# A nanobody against the UPF0235 protein A4E68_00858

The surface that this nanobody covers on A4E68_00858, a UPF0235 protein from Thermodesulfobacteriota, comprises a strand near the N-terminus, a helix near the C-terminus and the loop following that helix. It offers both hydrophobic side chains and exposed backbone. All structures and outcomes described here are computed, and none comes from an experiment.

Target sequence: MPTLTVRETDRGVAFQIRVLPRSSRCELAGLHGDALKIRITAPPVEGRANEECIRFLSSLLNVKKSDVAIAAGQKSKNKRVTVAGLTPGDILRAIPENFHDGE

Starting nanobody: QVQLQESGGGLVQAGGSLRLSCAASGRTSIINIMGWFRQAPGKEREFVATVAISSDVMVYADFVKGRFTLSRDNAKNMVYLQMNSLKPEDTAVYYCGAGPSRPPTSGASGFDYWGQGTQVTVSS

Folding the sequences together gives this model.
């Protein structure tokens, strides 16, 4: 069963995401390994994908864009994200009920 | 009303393993989250691992580092914590917690029901 590992940090939380670019819409797409899978519409080049991830996550988690950072994997589909001011419980609440791994 | 009963604690040498169990009974249909917390003497109760029941998303504290695995047996209303590669700093009373719905933002605050705790002691 896939899981999501969320670290508590001094300032908030950290976790992994797996980005699927060039999708028809931005949305949560389940879990992939230990990562939260996210579809985005931006192409997988330059900073566009990262900016869209930050925008999507800040909206999903109801935090400011400045609270969300790509801490590692800026040029990779596999990214480490940090979010200031949240707990692991906040991440659990943001995942929809009956959430299943998508294609 | 929900009752939680932990079991499986004990004394073990560093590097060893223990499996904790938590049985939920009573009005279990209201439980939306379950998890494990621990408290060492003189310290605050700290988060170990939590599962959201409806989504099966499992969240672990950073110090776990893959050493502990949370699992469920829905037919028996059981949650388990398999603890491997135990270290002396893992010594604590381990509490099973459960909550009825989406909790507030911090630590243990979303957990309305608690067991009595089970002692885990890791020597040397």
């Amino acid at each position: 069963m896939p899981t999501l590992t969320v670290r508590e940090t001094d300032r908030g939380v950290a976790f992994q995401i797996r980005v699927l670019p060039r999708s028809s819409r931005c949305e949560l797409a389940g879990l992939h390994g230990d990562a939260l899978k996210i579809r985005i519409t931006a192409p997988p080049v330059e900073g566009r994908a990262n900016e869209e991830c930050i925008r999507f996550l800040s909206s999903l988690l109801n935090v400011k864009k400045s609270d969300v950072a790509i801490a590692a994997g800026q040029k990779s589909k596999n990214k480490r994200v940090t979010v200031a001011g949240l707990t692991p419980g906040d991440i659990l609440r943001a995942i929809p009920e009956n959430f299943h791994d998508g294609e | 009303q929900v009752q939680l009963q932990e079991s499986g604690g004990g004394l073990v040498q560093a590097g060893g393993s223990l499996r904790l169990s938590c049985a939920a009974s009573g009005r279990t249909s209201i439980i939306n989250i379950m998890g494990w917390f621990r408290q060492a003497p003189g310290k605050e109760r700290e988060f170990v691992a939590t599962v959201a029941i409806s989504s099966d998303v499992m969240v672990y504290a950073d110090f776990v580092k893959g050493r502990f695995t949370l699992s469920r047996d829905n037919a028996k209303n059981m949650v388990y914590l398999q603890m491997n590669s135990l270290k002396p700093e893992d010594t604590a009373v381990y509490y099973c917690g459960a909550g009825p719905s989406r909790p507030p933002t911090s630590g243990a605050s979303g957990f309305d029901y608690w067991g009595q705790g089970t002692q885990v002691t890791v020597s040397s």

Residues are numbered sequentially along each chain, without an antibody numbering scheme. In the starting design, CDR2 residue M58 forms a backbone hydrogen bond with target L4, while its neighbours V57 and V59 lie against target L92. In the framework, F47 meets target P88, and D62 forms a salt bridge with target R7. Each candidate is made from, and compared with, the best design so far, called the baseline.

## V59F

Binder V59, which sits between target V6 and L92, becomes phenylalanine. The mutation is predicted to be severely damaging, and no reliable binding pose emerges. The larger ring may be hard to accommodate with the rest of CDR2 as it stands.

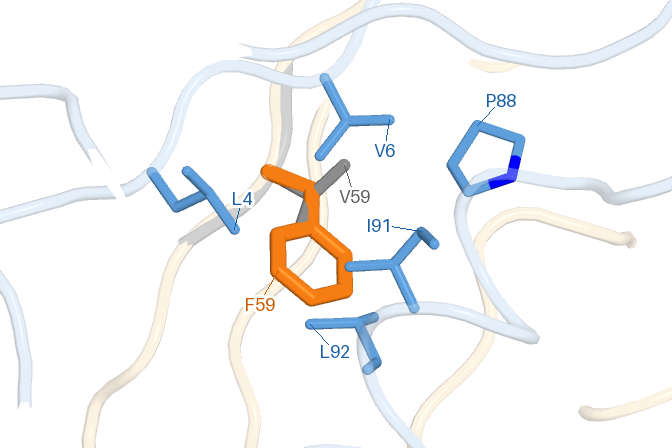
V59F overlaid on the baseline pose, with the old side chain in gray, the new one in orange and target L4, V6, P88, I91 and L92 in blue. Only one of the repeated predictions is pictured each time, with dashes for its possible hydrogen bonds; the description keeps to bonds found in a majority of the models.

## S106E

Glutamate replaces S106, a CDR3 residue with no lasting target contact. This is predicted to be highly damaging, leaving the nanobody without a dependable placement. A negative charge may be unwelcome near target E8 and the nonpolar P88.

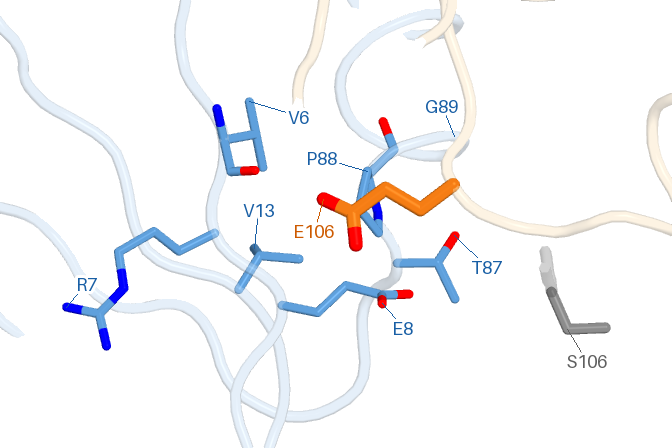
S106E overlaid on the baseline pose near target E8, T87, P88 and G89.

## P103K

CDR3 residue P103, resting against target R93, becomes lysine. The change is predicted to be very damaging, and the complex cannot be modelled with confidence. Losing proline's restraint on the loop is a plausible cause, perhaps compounded by repulsion from the arginine.

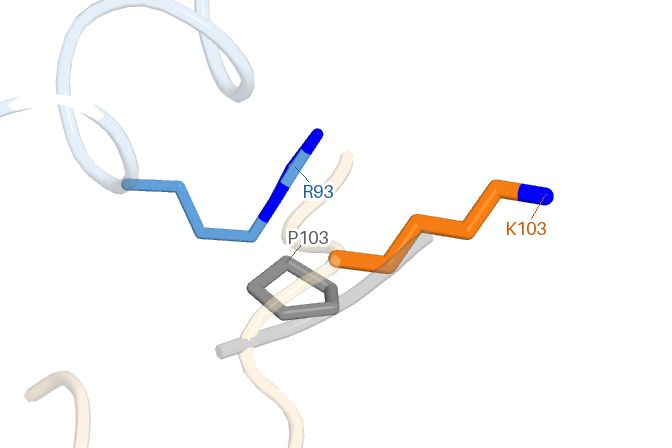
P103K beside target R93.

## S54K/S55W/T105K

This candidate puts lysines at binder positions 54 and 105 and tryptophan at 55. S54 lies against target E97 and shares a backbone hydrogen bond with N98, S55 grazes the same target loop, and T105 has no regular partner. The combination is predicted to be damaging. Its pose is uncertain, and no single mutation can be blamed.

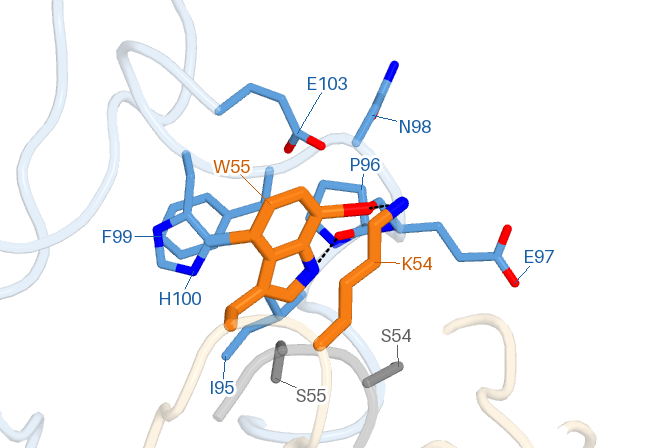
S54K and S55W by the target loop from I95 to H100.

## G99R

Arginine replaces CDR3 residue G99, which makes no consistent target contact. The result is predicted to be severely damaging, with no convincing pose. Contacts do not explain this, although the base of CDR3 may lack room for a long side chain.

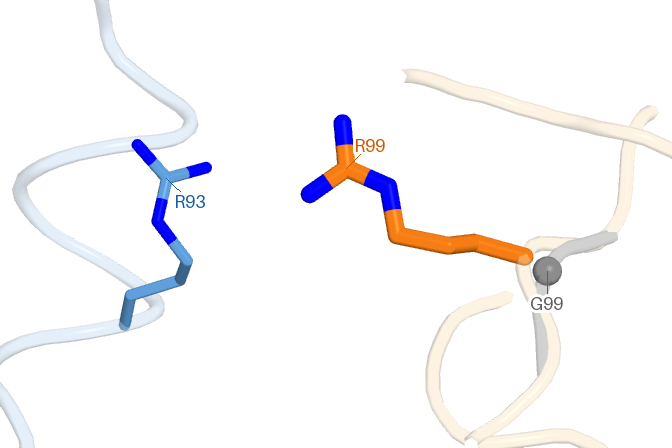
G99R overlaid on the baseline pose, with target R93.

## N32G/T105Y/G107S

N32 in CDR1 becomes glycine, while T105 and G107 in CDR3 become tyrosine and serine. Of the old residues, only G107 reaches the target, brushing T87. Together the mutations are predicted to be damaging. No clear pose results; moving glycines may alter the loops' shapes, but the effects cannot be separated.

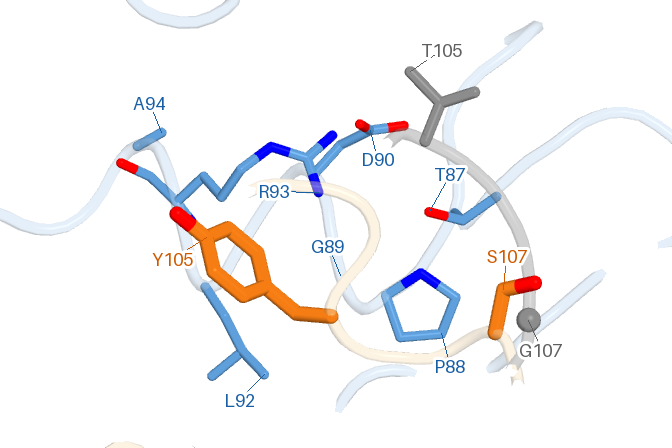
T105Y and G107S overlaid on the baseline pose near target T87, P88, G89 and R93.

## N32Y/S55W/V59L

Three binder side chains grow: N32, which has no stable contact, S55, which skims target P96, N98 and F99, and V59, which meets target V6 and L92. The candidate is predicted to be highly damaging and yields no trustworthy pose. Added bulk may be responsible, though at which position is unknown.

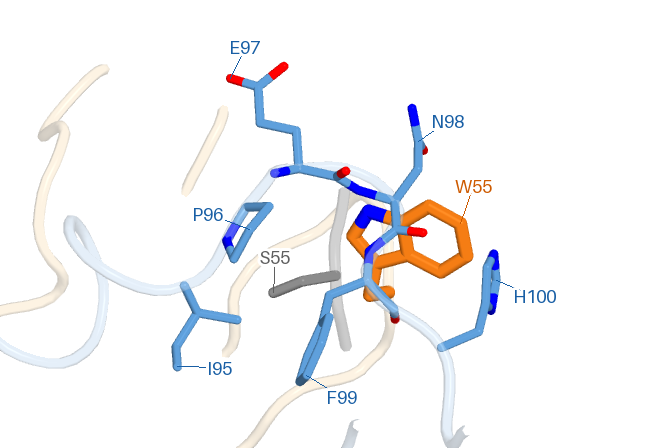
S55W overlaid on the baseline pose beside target residues I95 to H100.

## D56N/V57I/V59F

These mutations all fall in CDR2. Beforehand, D56 only just reaches target M1 and P2, V57 contacts target L92 and I95, and V59 contacts target V6 and L92. The set is predicted to be advantageous and becomes the baseline.

Binder N56 now lies against target T3 and hydrogen bonds to the backbone of P2, while its own backbone pairs with target L4. I57 shifts onto target L4, and F59 nestles among target V6, P88, I91 and L92. Binder S54 no longer rests on target E97. Since V59F alone is damaging, its companions probably seat CDR2 in a way that accommodates the ring.

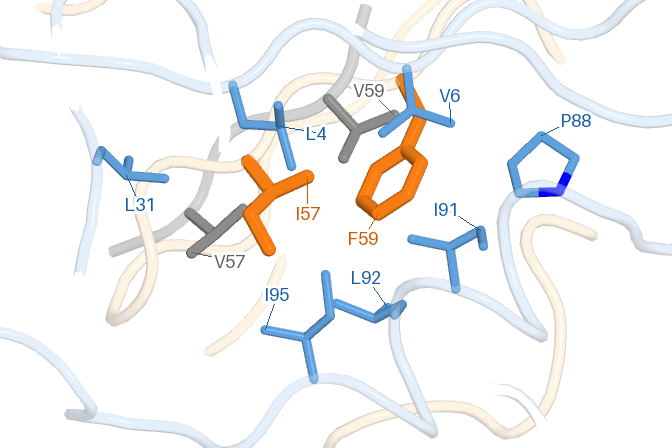
V57I and V59F among target L4, V6, P88, I91, L92 and I95.

## F59H

Histidine replaces binder F59 in the patch formed by target V6, P88, I91 and L92. The exchange is predicted to be very damaging, and the pose becomes unreliable. Histidine is also a flat ring, but its polar nitrogens probably find no partners among these hydrocarbon side chains.

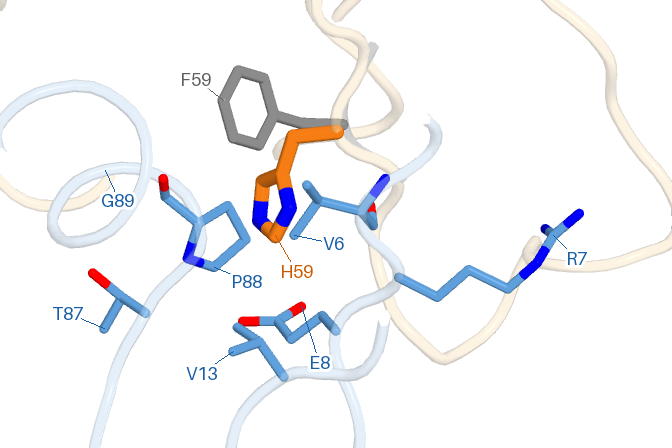
F59H overlaid on the baseline pose near target V6, E8 and P88.

## S55M

CDR2 residue S55, now in marginal contact with target L31, becomes methionine. This is predicted to be strongly advantageous and is carried forward.

M55 lies across target L92, I95, E97 and F99. Binder N56 gains a hydrogen bond to target T3 and binder Y60 meets target R7, although I57 leaves target I95. The flexible, nonpolar chain probably fills space between helix and loop that serine cannot reach.

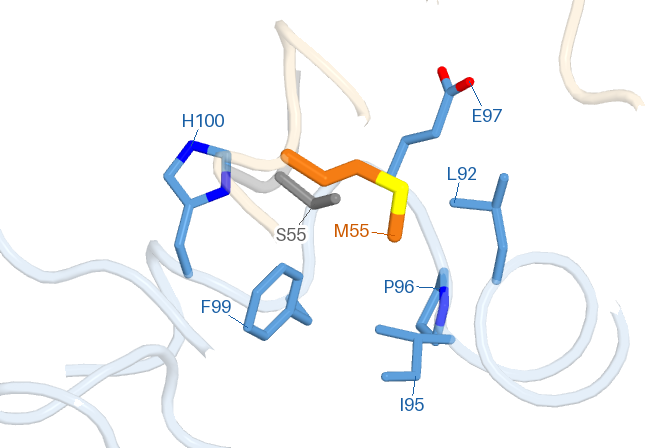
S55M beside target L92, I95, E97 and F99.

## S106M

Methionine replaces CDR3 residue S106, which lightly brushes target G89. Predicted to be strongly advantageous, the mutation joins the baseline.

M106 settles against target P88, and binder R102, P103 and P104 all gain hydrogen bonds with target R93. A nonpolar contact at one end of the helix may steady CDR3 along its length. That would fit the damage from glutamate here, though glutamate is tried on an earlier baseline.

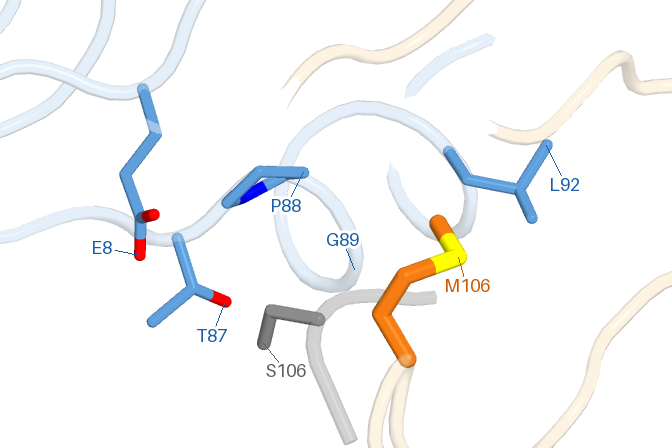
S106M near target T87, P88, G89 and L92.

## F59V/S101T/R102G

Binder F59, set among target V6, P88, I91 and L92, reverts to valine. In CDR3, S101, which grazes target L92 and E97, becomes threonine, and R102, which hydrogen bonds to the backbone of target L92, R93 and I95, becomes glycine. The candidate is predicted to be severely damaging.

V59 falls short of target I91, and neither T101 nor G102 holds a contact. Binder A52 and I57 move onto target L92, but F47 leaves target P88, and D62 and P103 lose hydrogen bonds to target D10 and R93, respectively. Both the lost ring and the lost arginine may contribute.

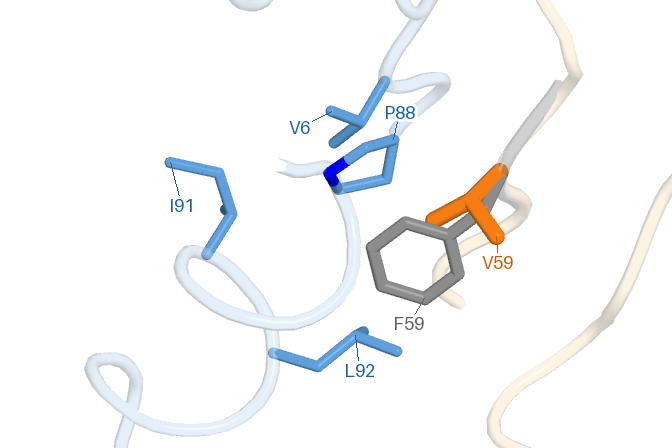
F59V with target V6, P88, I91 and L92.

## R102Y

Binder R102 alone changes, from an arginine bonded to the backbone of target L92, R93 and I95 to tyrosine. This is predicted to be highly damaging. Y102 leans on target L92 but makes none of those bonds. Arginine's positive guanidinium group probably suits the free carbonyls at the helix's C-terminal end in a way that a phenol cannot.

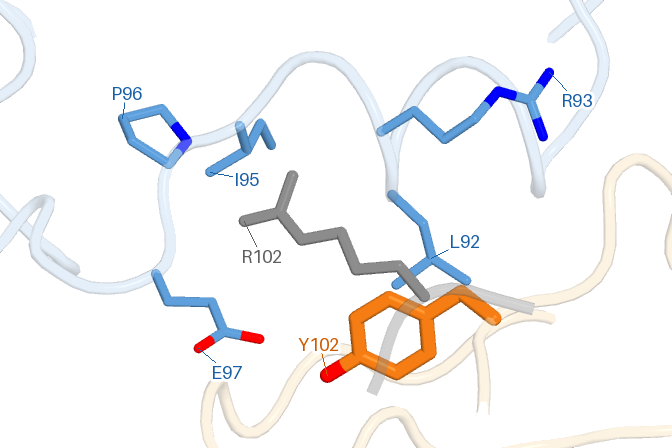
R102Y by target L92, R93 and I95.

## N56D/I57E/R102Y

Here R102Y, at the end of the target helix, accompanies two acidic substitutions in CDR2. Binder N56 engages target M1 through L4, and I57 rests on target L4. The combination is predicted to be very damaging, with no credible pose. R102Y is already costly alone, so the share owed to the new charges is unclear.

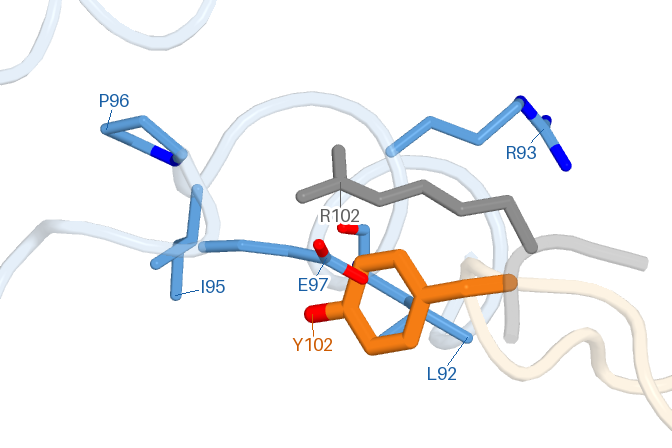
R102Y overlaid on the baseline pose near target L92, R93 and I95.

## N56D

Binder N56 returns to aspartate. The asparagine lies against target M1 and T3 and hydrogen bonds with target P2, T3 and L4. The reversion is predicted to be severely damaging.

D56 keeps only the backbone bond with target L4. Farther away, binder F47 and M55 part from target P88 and F99, and R102 loses its bond to target L92. Aspartate matches asparagine in size, but its side chain cannot donate a hydrogen bond, which probably loosens the whole interface. This suggests that D56N contributes to the earlier gain from D56N/V57I/V59F.

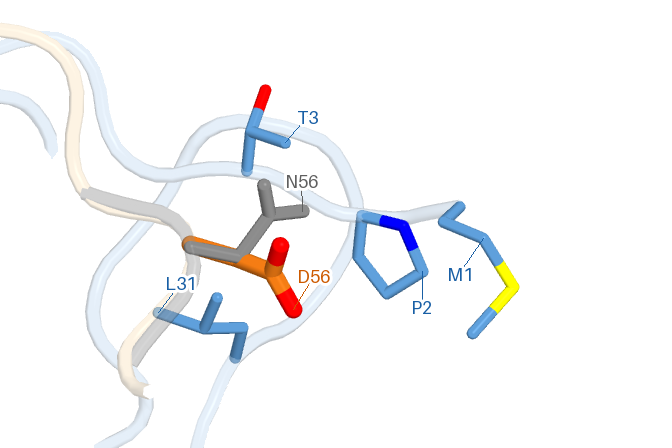
N56D beside target M1, P2, T3 and L31.

## R102T

Threonine replaces binder R102, the partner of the target backbone at L92, R93 and I95. The mutation is predicted to be damaging. T102 touches target L92 without those hydrogen bonds, and binder P103 loses its bond to target R93. Threonine is probably too short to reach the carbonyls, and the contacts do not explain why it costs less than tyrosine.

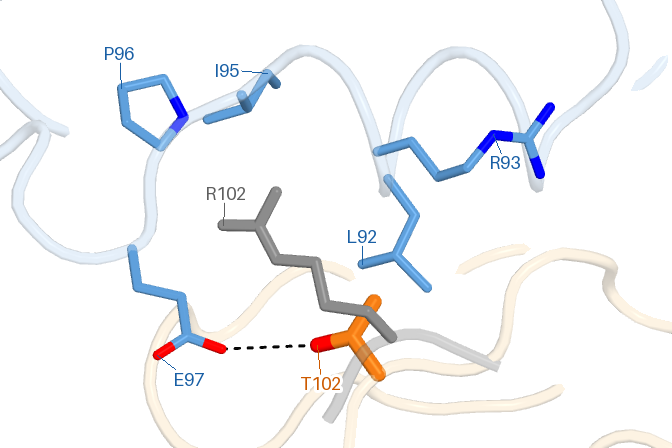
R102T with target L92, R93 and I95.

## P103I

Binder P103, which now rests on target L92 and hydrogen bonds through its backbone to target R93, becomes isoleucine. The change is predicted to be highly damaging and leaves the pose unresolved. With both a charged and a hydrophobic replacement faring poorly, proline's effect on loop shape seems the likeliest explanation.

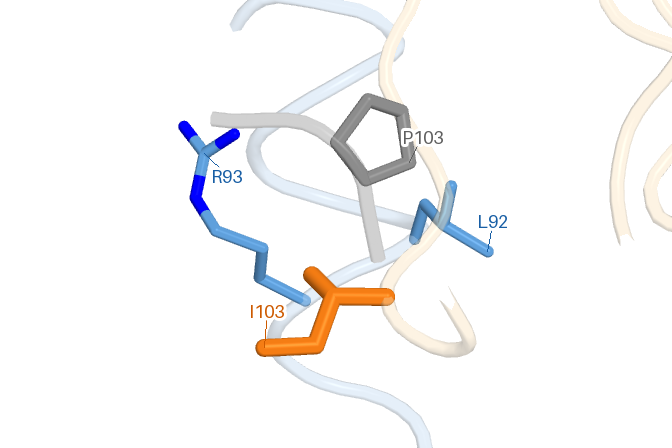
P103I overlaid on the baseline pose beside target L92 and R93.

## The final design: S55M/N56/I57/F59/M106 in place

The best design carries S55M/D56N/V57I/V59F/S106M. It is predicted to be a far better binder than the starting nanobody, and its interface is modelled with confidence.

Final sequence: QVQLQESGGGLVQAGGSLRLSCAASGRTSIINIMGWFRQAPGKEREFVATVAISMNIMFYADFVKGRFTLSRDNAKNMVYLQMNSLKPEDTAVYYCGAGPSRPPTMGASGFDYWGQGTQVTVSS

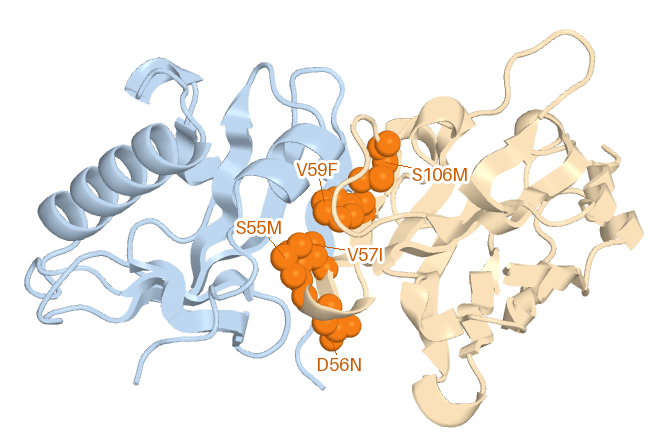
The whole final complex, with the target in pale blue, the binder in pale orange and the mutated side chains as orange spheres.

## What this target wants from a binder

Along the target's N-terminal strand, the predictions favor backbone pairing, in which binder N56, M58 and Y60 bond to target L4, V6 and E8, and binder D62 extends the contact to target D10. At binder position 56 they favor a neutral amide that can donate hydrogen bonds.

On the hydrophobic surface, they favor phenylalanine at binder position 59, between strand and helix, though only as seen alongside N56 and I57. Methionine is preferred at 55, against target L92 and F99, and at 106, where it joins binder F47 on target P88. At the helix's C-terminal end, the preference is for arginine at binder position 102 to reach the target backbone, followed by proline at 103.

The predictions argue against aspartate at binder position 56, histidine at 59 and every replacement tried at 102 and 103. On the starting design they also disfavor arginine at 99 and glutamate at 106, so even a position without a stable contact may not accept a charged side chain.